User: The target is a 4'-phosphopantetheinyl transferase superfamily protein from Lachnospiraceae.

Target sequence: MTVKWAPITETETIPPLGTVLSEHLGGLHGIVKYASYSVWNLLYQTIQENGLPIGDVTFTDTGKPYLLDSSIYFSLSHSHGICVVAISDHLVGVDVEIIKTSYPPHLIERSLRDAEKAVYDGDFTRIWCRKEAVAKMTGEGITGYPDNIDTTTYTFHEQQIKWNGKKYWLAATTVAD

Starting minibinder: MTNEEFVKELKKIVARHGPNLSEEGFMQILILYLKLDDQGNKELLEKLDNSPAEDWPKIIKEYRRIYF

Folding the sequences together gives this model.
């Protein structure tokens, strides 16, 4: 599993990952445009740097992107001025979150499973980031969220990121053999 | 924008539009709030307030596809 992060920049370059992706990116506006352009270019660069075959990107019926006719899995995330990618030869999920000191109490209450409550130390950003990474790996989307995921049953590659006076947590997970 | 300010504004919008926001839908909007910056959150609230509540699941799904 390879994990990379980069700052979001005001790039207008569409990476050569097929016409489906080009049309999707061409329809974006505002702040989401640069975040999306940055993360897709980071994916393209990461694939190239690892000597992996380039393919066309398309989307599942649920909106999950994938490389057509490829054995490479990837996951993308961005948050508050940075983007991240993970690539693997197995299903993979990655999430990045700006570290916060407080969260809406209802969100915390509805997100924690019993096993997670037993180990919860008040750092909701880590547990949240892990849940999102698992949800992206499994492809469950919004409906598989947060009550259905016990993060204590998964293994994560994690790191803290510092950028432009902000702190972030990164969590990535992949299926073991 | 603080957690309390966002929740207060969202509850005002829900009260104006009524019936199509489930607890799961409310949670999904809170999740988007955590992912977005202040400008993105202002745009999300404006889009919800300017759209019929029956369109909110589609709006949430599109935001989630873009940001997650």
């Amino acid at each position: 599993m390879t994990v990379k992060w980069a700052p979001i920049t005001e790039t207008e370059t569409i990476p050569p990952l097929g016409t489906v992706l080009s049309e999707h990116l061409g329809g974006l506006h505002g702040i989401v445009k640069y975040a999306s352009y940055s993360v897709w270019n980071l994916l393209y660069q990461t694939i190239q740097e690892n000597g992996l075959p380039i393919g066309d990107v398309t989307f599942t019926d649920t909106g999950k992107p994938y490389l057509l006719d490829s054995s490479i899995y990837f996951s993308l995330s961005h948050s508050h001025g940075i983007c991240v990618v993970a690539i693997s030869d197995h299903l993979v999920g990655v999430d990045v979150e700006i570290i916060k000191t407080s969260y809406p109490p209802h969100l915390i209450e509805r997100s924690l499973r019993d096993a997670e409550k037993a180990v919860y130390d008040g750092d909701f950003t880590r547990i949240w980031c892990r849940k999102e990474a698992v949800a992206k790996m499994t492809g469950e989307g919004i409906t598989g969220y947060p009550d259905n995921i016990d993060t204590t049953t998964y293994t994560f590659h994690e790191q803290q990121i510092k950028w432009n006076g902000k702190k972030y947590w990164l969590a990535a997970t992949t299926v073991a053999d | 924008m603080t957690n309390e300010e966002f929740v207060k504004e969202l509850k005002k919008i829900v009260a104006r539009h009524g019936p199509n926001l489930s607890e799961e839908g409310f949670m999904q909007i809170l999740i988007l709030y955590l992912k977005l910056d202040d400008q993105g959150n202002k745009e999300l609230l404006e889009k919800l307030d300017n759209s019929p509540a029956e369109d909110w699941p589609k709006i949430i799904k599109e935001y989630r596809r873009i940001y997650f």

Expert: Every structure and effect on binding here is a model's prediction, with no assay behind it.

User: What do I31F and K35V do to the binder?

Expert: Together they are predicted to be harmless. In the second helix, Ile31 touches the target's Trp128, while the larger Phe31 also reaches Leu107, Ser111, Phe124 and Tyr145. Val35 gives up lysine's salt bridges to the target's Asp95 and Glu97, and the pose shifts. Extra packing may offset the lost charge pairing. The starting design remains the parent.

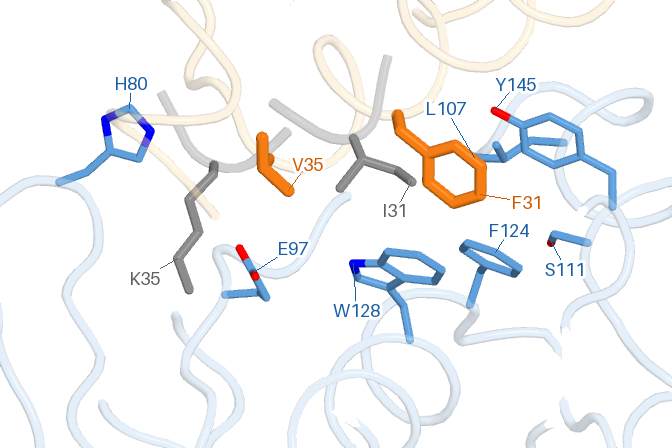
K35V and I31F, with old side chains gray, new ones orange and target residues blue, including Glu97, Phe124 and Trp128. Dashes in these pictures mark polar contacts in a single prediction; the text goes by what most predictions agree on, which may be fewer bonds.

User: What about E24S, L30Y and K35Q?

Expert: This variant also comes out harmless in the prediction and is not kept. The pose shifts, with Ser24 hydrogen-bonding to the backbone of the target's Thr143 and Tyr30 resting on Leu107 where leucine met Pro104. Neutral Gln35 only grazes the acidic site, so Lys35's salt bridges appear dispensable in these combinations.

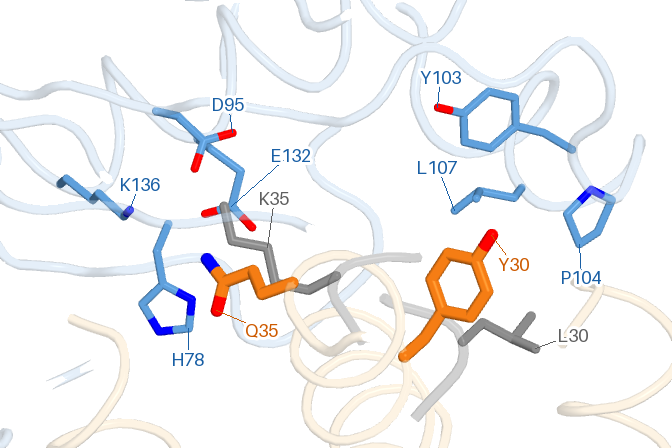
K35Q and L30Y with the target's Asp95, Pro104 and Leu107.

User: And E23D with F68L?

Expert: The pair is predicted to be harmless, and the parent stays. In the second helix, the shorter Asp23 preserves glutamate's hydrogen bond to the target's His106 and salt bridge to Arg110. At the binder's C-terminus, Leu68 largely loses phenylalanine's contact with the target's Glu132 and Lys136, apparently at little cost.

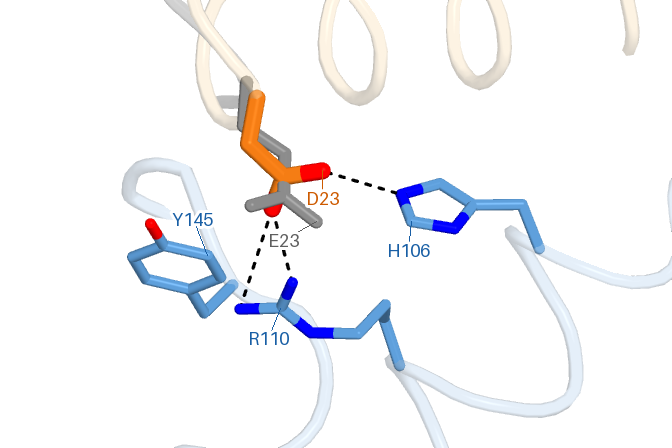
E23D beside the target's His106, Arg110 and Tyr145.

User: How do F26Y and I66E fare?

Expert: They are predicted to be helpful, and this variant becomes the parent. Tyr26 lies against the target's His106, as phenylalanine did. In the fourth helix, Glu66 still touches the target's Val32 but loses a backbone hydrogen bond to His78. These contacts don't explain the gain, and neither mutation can be credited alone.

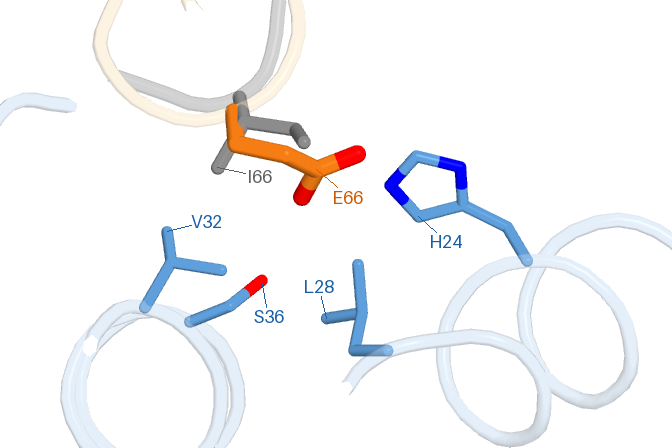
I66E among the target's His24, Leu28, Val32 and Ser36.

User: What happens with L30K, L34H and L36Q?

Expert: The prediction is that they are harmful, so they are dropped. Lys30 loses leucine's contact with the target's Pro104. His34 hydrogen-bonds to the target's Lys100 instead of packing against Tyr103, Leu107 and Trp128. Gln36, in the loop after the second helix, retains a backbone bond to the target's His80. Polar side chains probably suit the greasy patch under positions 30 and 34 poorly.

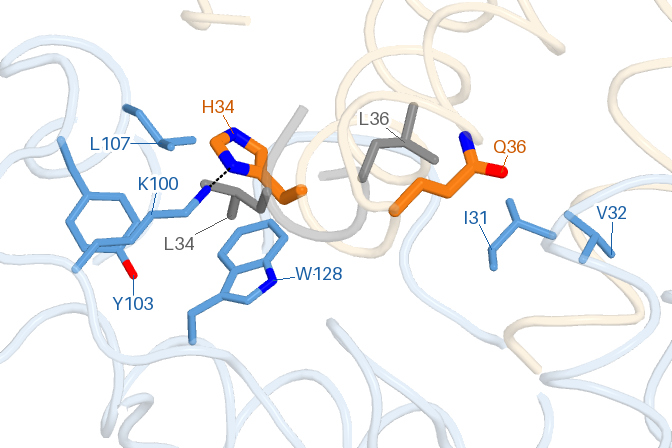
L34H and L36Q with the target's Lys100, Tyr103, Leu107 and Trp128.

User: What does E23D do by itself?

Expert: It is predicted to be harmless and is not carried forward. Asp23 keeps the bonds to the target's His106 and Arg110 and adds a hydrogen bond to Tyr145. The carboxylate seems to matter more than the length of its side chain.

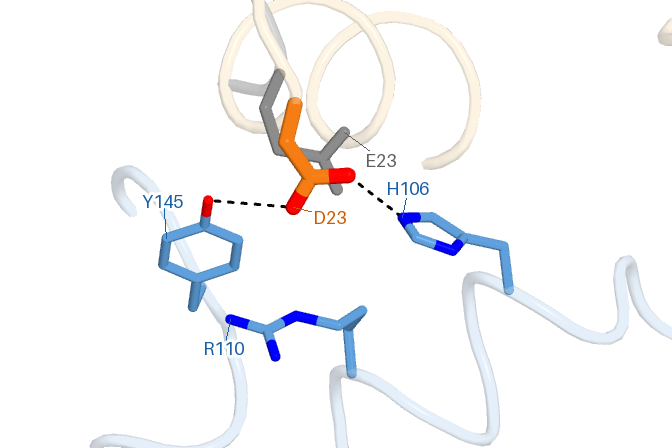
E23D near the target's His106, Arg110 and Tyr145.

User: And E24Q?

Expert: Harmless, according to the prediction, so the parent is unchanged. Gln24 sits against the target's Gly144 just as glutamate did, suggesting that this contact with a target loop needs no negative charge.

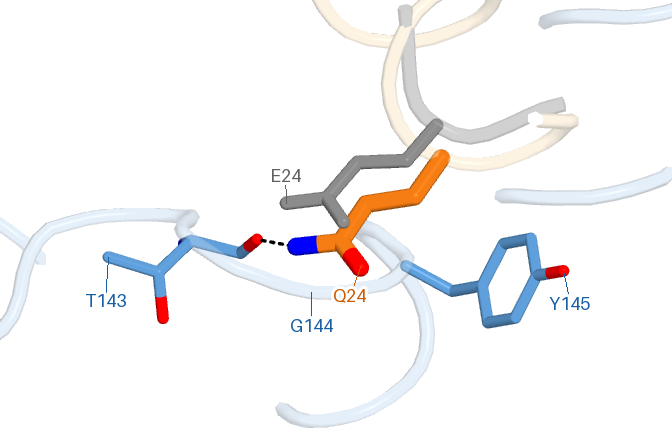
E24Q next to the target's Thr143, Gly144 and Tyr145.

User: What about N3P, in the first helix?

Expert: This mutation is predicted to be helpful and joins the parent. Asn3 hydrogen-bonds to the target's Ser102 and touches Tyr103 and Pro104; Pro3 gives up the bond and nestles against all three. Proline is often accommodated at the start of a helix, and its compact ring may fit this target loop better.

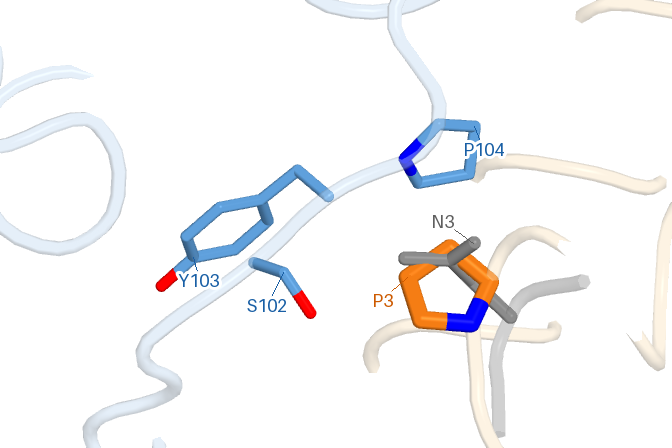
N3P with the target's Ser102, Tyr103 and Pro104.

User: How about P3A with L34V?

Expert: The predictions rate the pair helpful, making it the new parent. Ala3 keeps proline's packing and adds a backbone hydrogen bond to the target's Ser102. Val34 holds on to the target's Tyr103 and Trp128 but loses Leu107 and a backbone bond to Lys100. The binder's Val7 now reaches the target's Pro104, and its Tyr33 leans on Lys100. Smaller side chains may let the helices settle closer, though the two effects can't be separated.

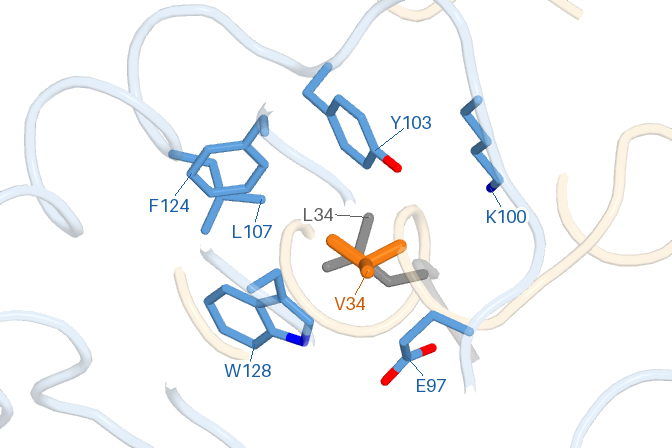
L34V with the target's Tyr103, Leu107 and Trp128.

User: What comes of Y33K and V34A?

Expert: They are predicted to be very harmful and are discarded. Tyr33 lies across the target's Lys100, Tyr103 and Pro104, whereas Lys33 makes only glancing contact and puts a positive charge near Lys100. Ala34 still touches the target's Tyr103 but no longer reaches Trp128. The binder's Ala3 also loses its hold on Ser102 and Tyr103. Lost hydrophobic packing is the likely cause.

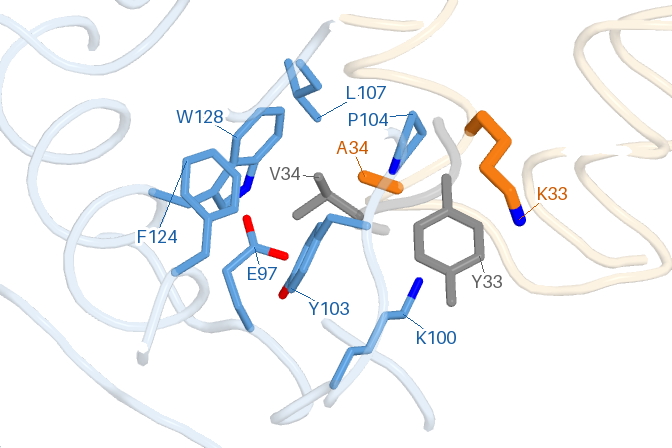
V34A and Y33K with the target's Lys100, Tyr103, Pro104 and Trp128.

User: And V7I with L36I?

Expert: This pair is predicted to be harmful, so the parent stands. Ile7, in the first helix, still meets the target's Pro104, and Ile36 keeps leucine's backbone bond to Lys100. The binder's Lys35 loses a backbone bond to the target's His80. Branching close to the backbone at position 36 might strain the loop, but the contacts explain little.

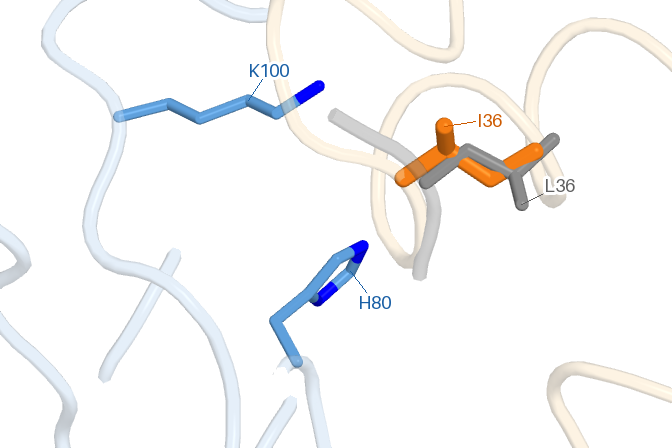
L36I near the target's His80 and Lys100.

User: What about E23D with Q28N?

Expert: The predicted effect is harmless, and neither is kept. Asp23 again pairs with the target's His106 and Arg110. In the same helix, Gln28 has no lasting target contact and Asn28 merely brushes Thr143 and Gly144, so little seems to be at stake there.

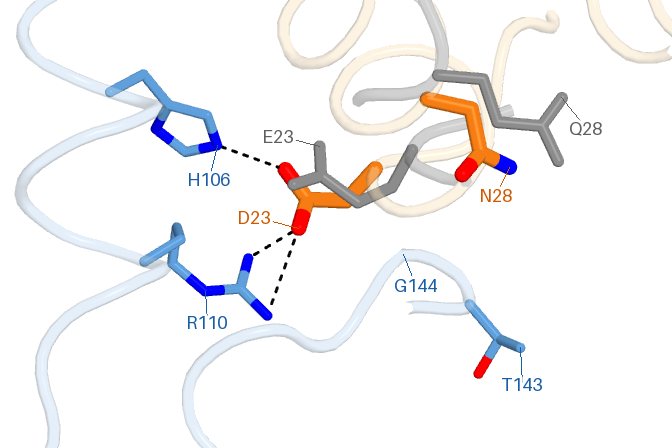
E23D and Q28N with the target's His106, Arg110, Thr143 and Gly144.

User: What does F68R do?

Expert: It is predicted to be harmless and leaves the parent as it is. By now Phe68 has no stable contact with the target, and Arg68 only skims Leu76, Ser77, His78 and Lys136. The binder's tail probably contributes little.

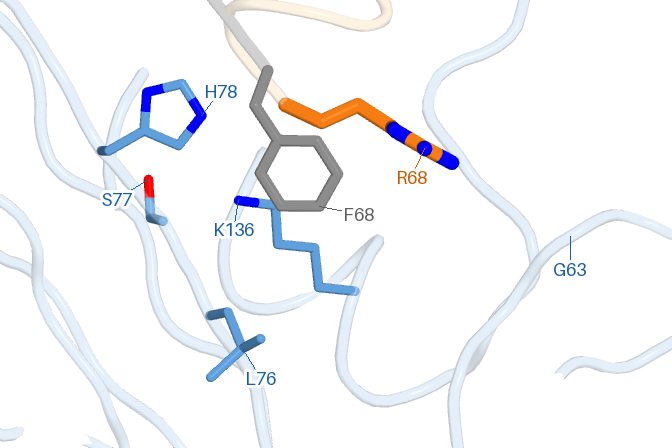
F68R near the target's Leu76, Ser77, His78 and Lys136.

User: How do A3L, V34A and E66A fare?

Expert: The combination is predicted to be strongly harmful and is dropped. Leu3 touches only the target's Pro104, losing Ser102 and Tyr103, perhaps because it is too bulky. Ala34 again falls short of the target's Trp128. Ala66 gains a backbone bond to His78, where glutamate had only a faint contact. Both variants containing V34A fare very poorly, which casts suspicion on it without isolating it.

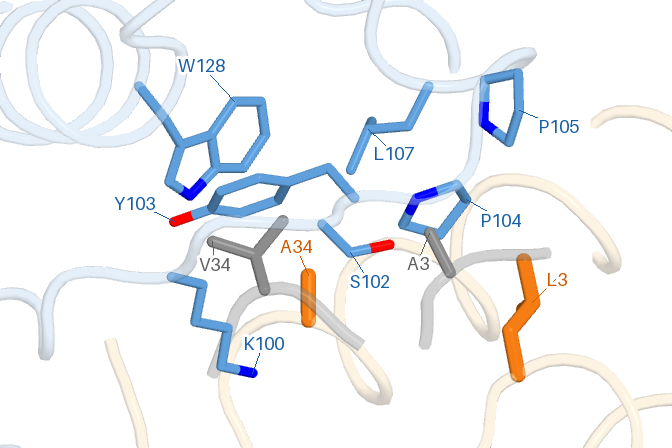
V34A and A3L with the target's Ser102, Tyr103, Pro104 and Trp128.

User: What about M27L, E62K and F68R?

Expert: Together they are predicted to be helpful, and all three enter the parent. In the second helix, Leu27 keeps methionine's contacts with the target's Leu107 and Arg110 and exchanges Pro146 for His106 and Tyr145. Position 62, in the fourth helix, stays clear of the target, and Arg68 hardly reaches it. Since F68R alone changes little, leucine's fit is a plausible source of the gain, though E62K can't be excluded.

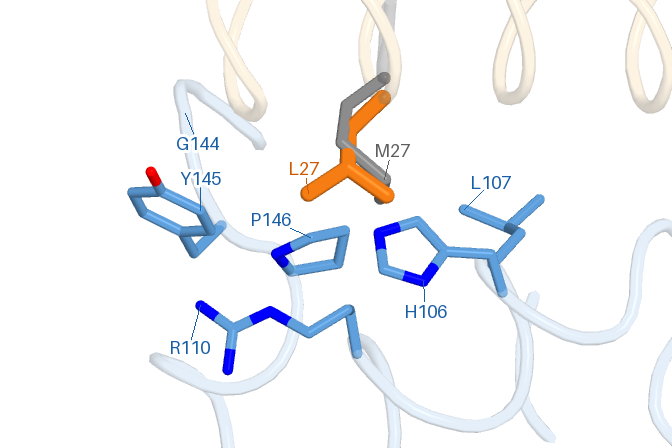
M27L among the target's His106, Leu107, Arg110, Tyr145 and Pro146.

User: And E23S with L36V?

Expert: These are predicted to be harmful and are not kept. Short, uncharged Ser23 loses the hydrogen bond to the target's His106 and the salt bridge to Arg110, and the binder's Leu27 slips off His106 and Tyr145. Val36 retains the backbone bond to the target's Lys100. Losing the carboxylate is a likely cause, but valine branches like isoleucine and may share the blame.

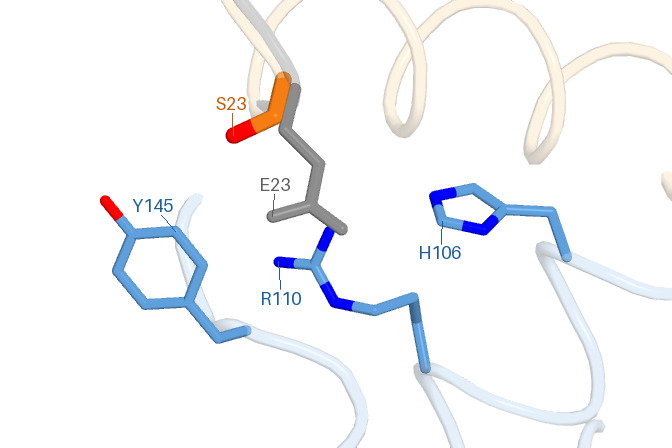
E23S beside the target's His106, Arg110 and Tyr145.

User: Which design is best overall?

Expert: The parent carrying N3A, F26Y, M27L, L34V, E62K, I66E and F68R. It is predicted to be far better than the start, with a confidently modelled interface.

Its sequence: MTAEEFVKELKKIVARHGPNLSEEGYLQILILYVKLDDQGNKELLEKLDNSPAEDWPKIIKKYRREYR

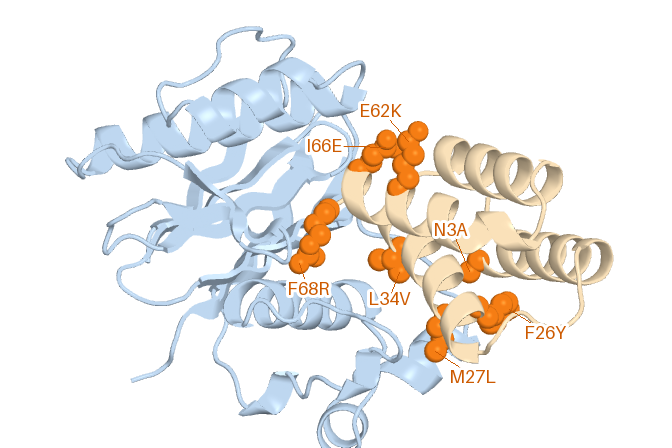
The whole final complex, with the target pale blue, the binder pale orange and side chains that differ from the start as orange spheres.

User: What does this target want from a binder?

Expert: The predictions favor a second helix with a hydrophobic face. Binder Leu27 and Leu30 cover the target's His106 and Leu107, Tyr26 adjoins His106, and Ile31 and Val34 reach Trp128. Tyr33 lies along the target's Lys100, Tyr103 and Pro104. From the first helix, Val7 and a compact residue at position 3, alanine or proline, meet the loop around Pro104.

They also favor glutamate or aspartate at binder position 23, facing the target's His106 and Arg110. Positions 24, 28 and 68 look tolerant, and Lys35 appears replaceable in some combinations despite its salt bridges.

The changes to avoid, all seen only alongside other mutations, are lysine at 30 or 33, histidine or alanine at 34, leucine at 3, isoleucine at 7, serine at 23, and glutamine, isoleucine or valine in place of Leu36.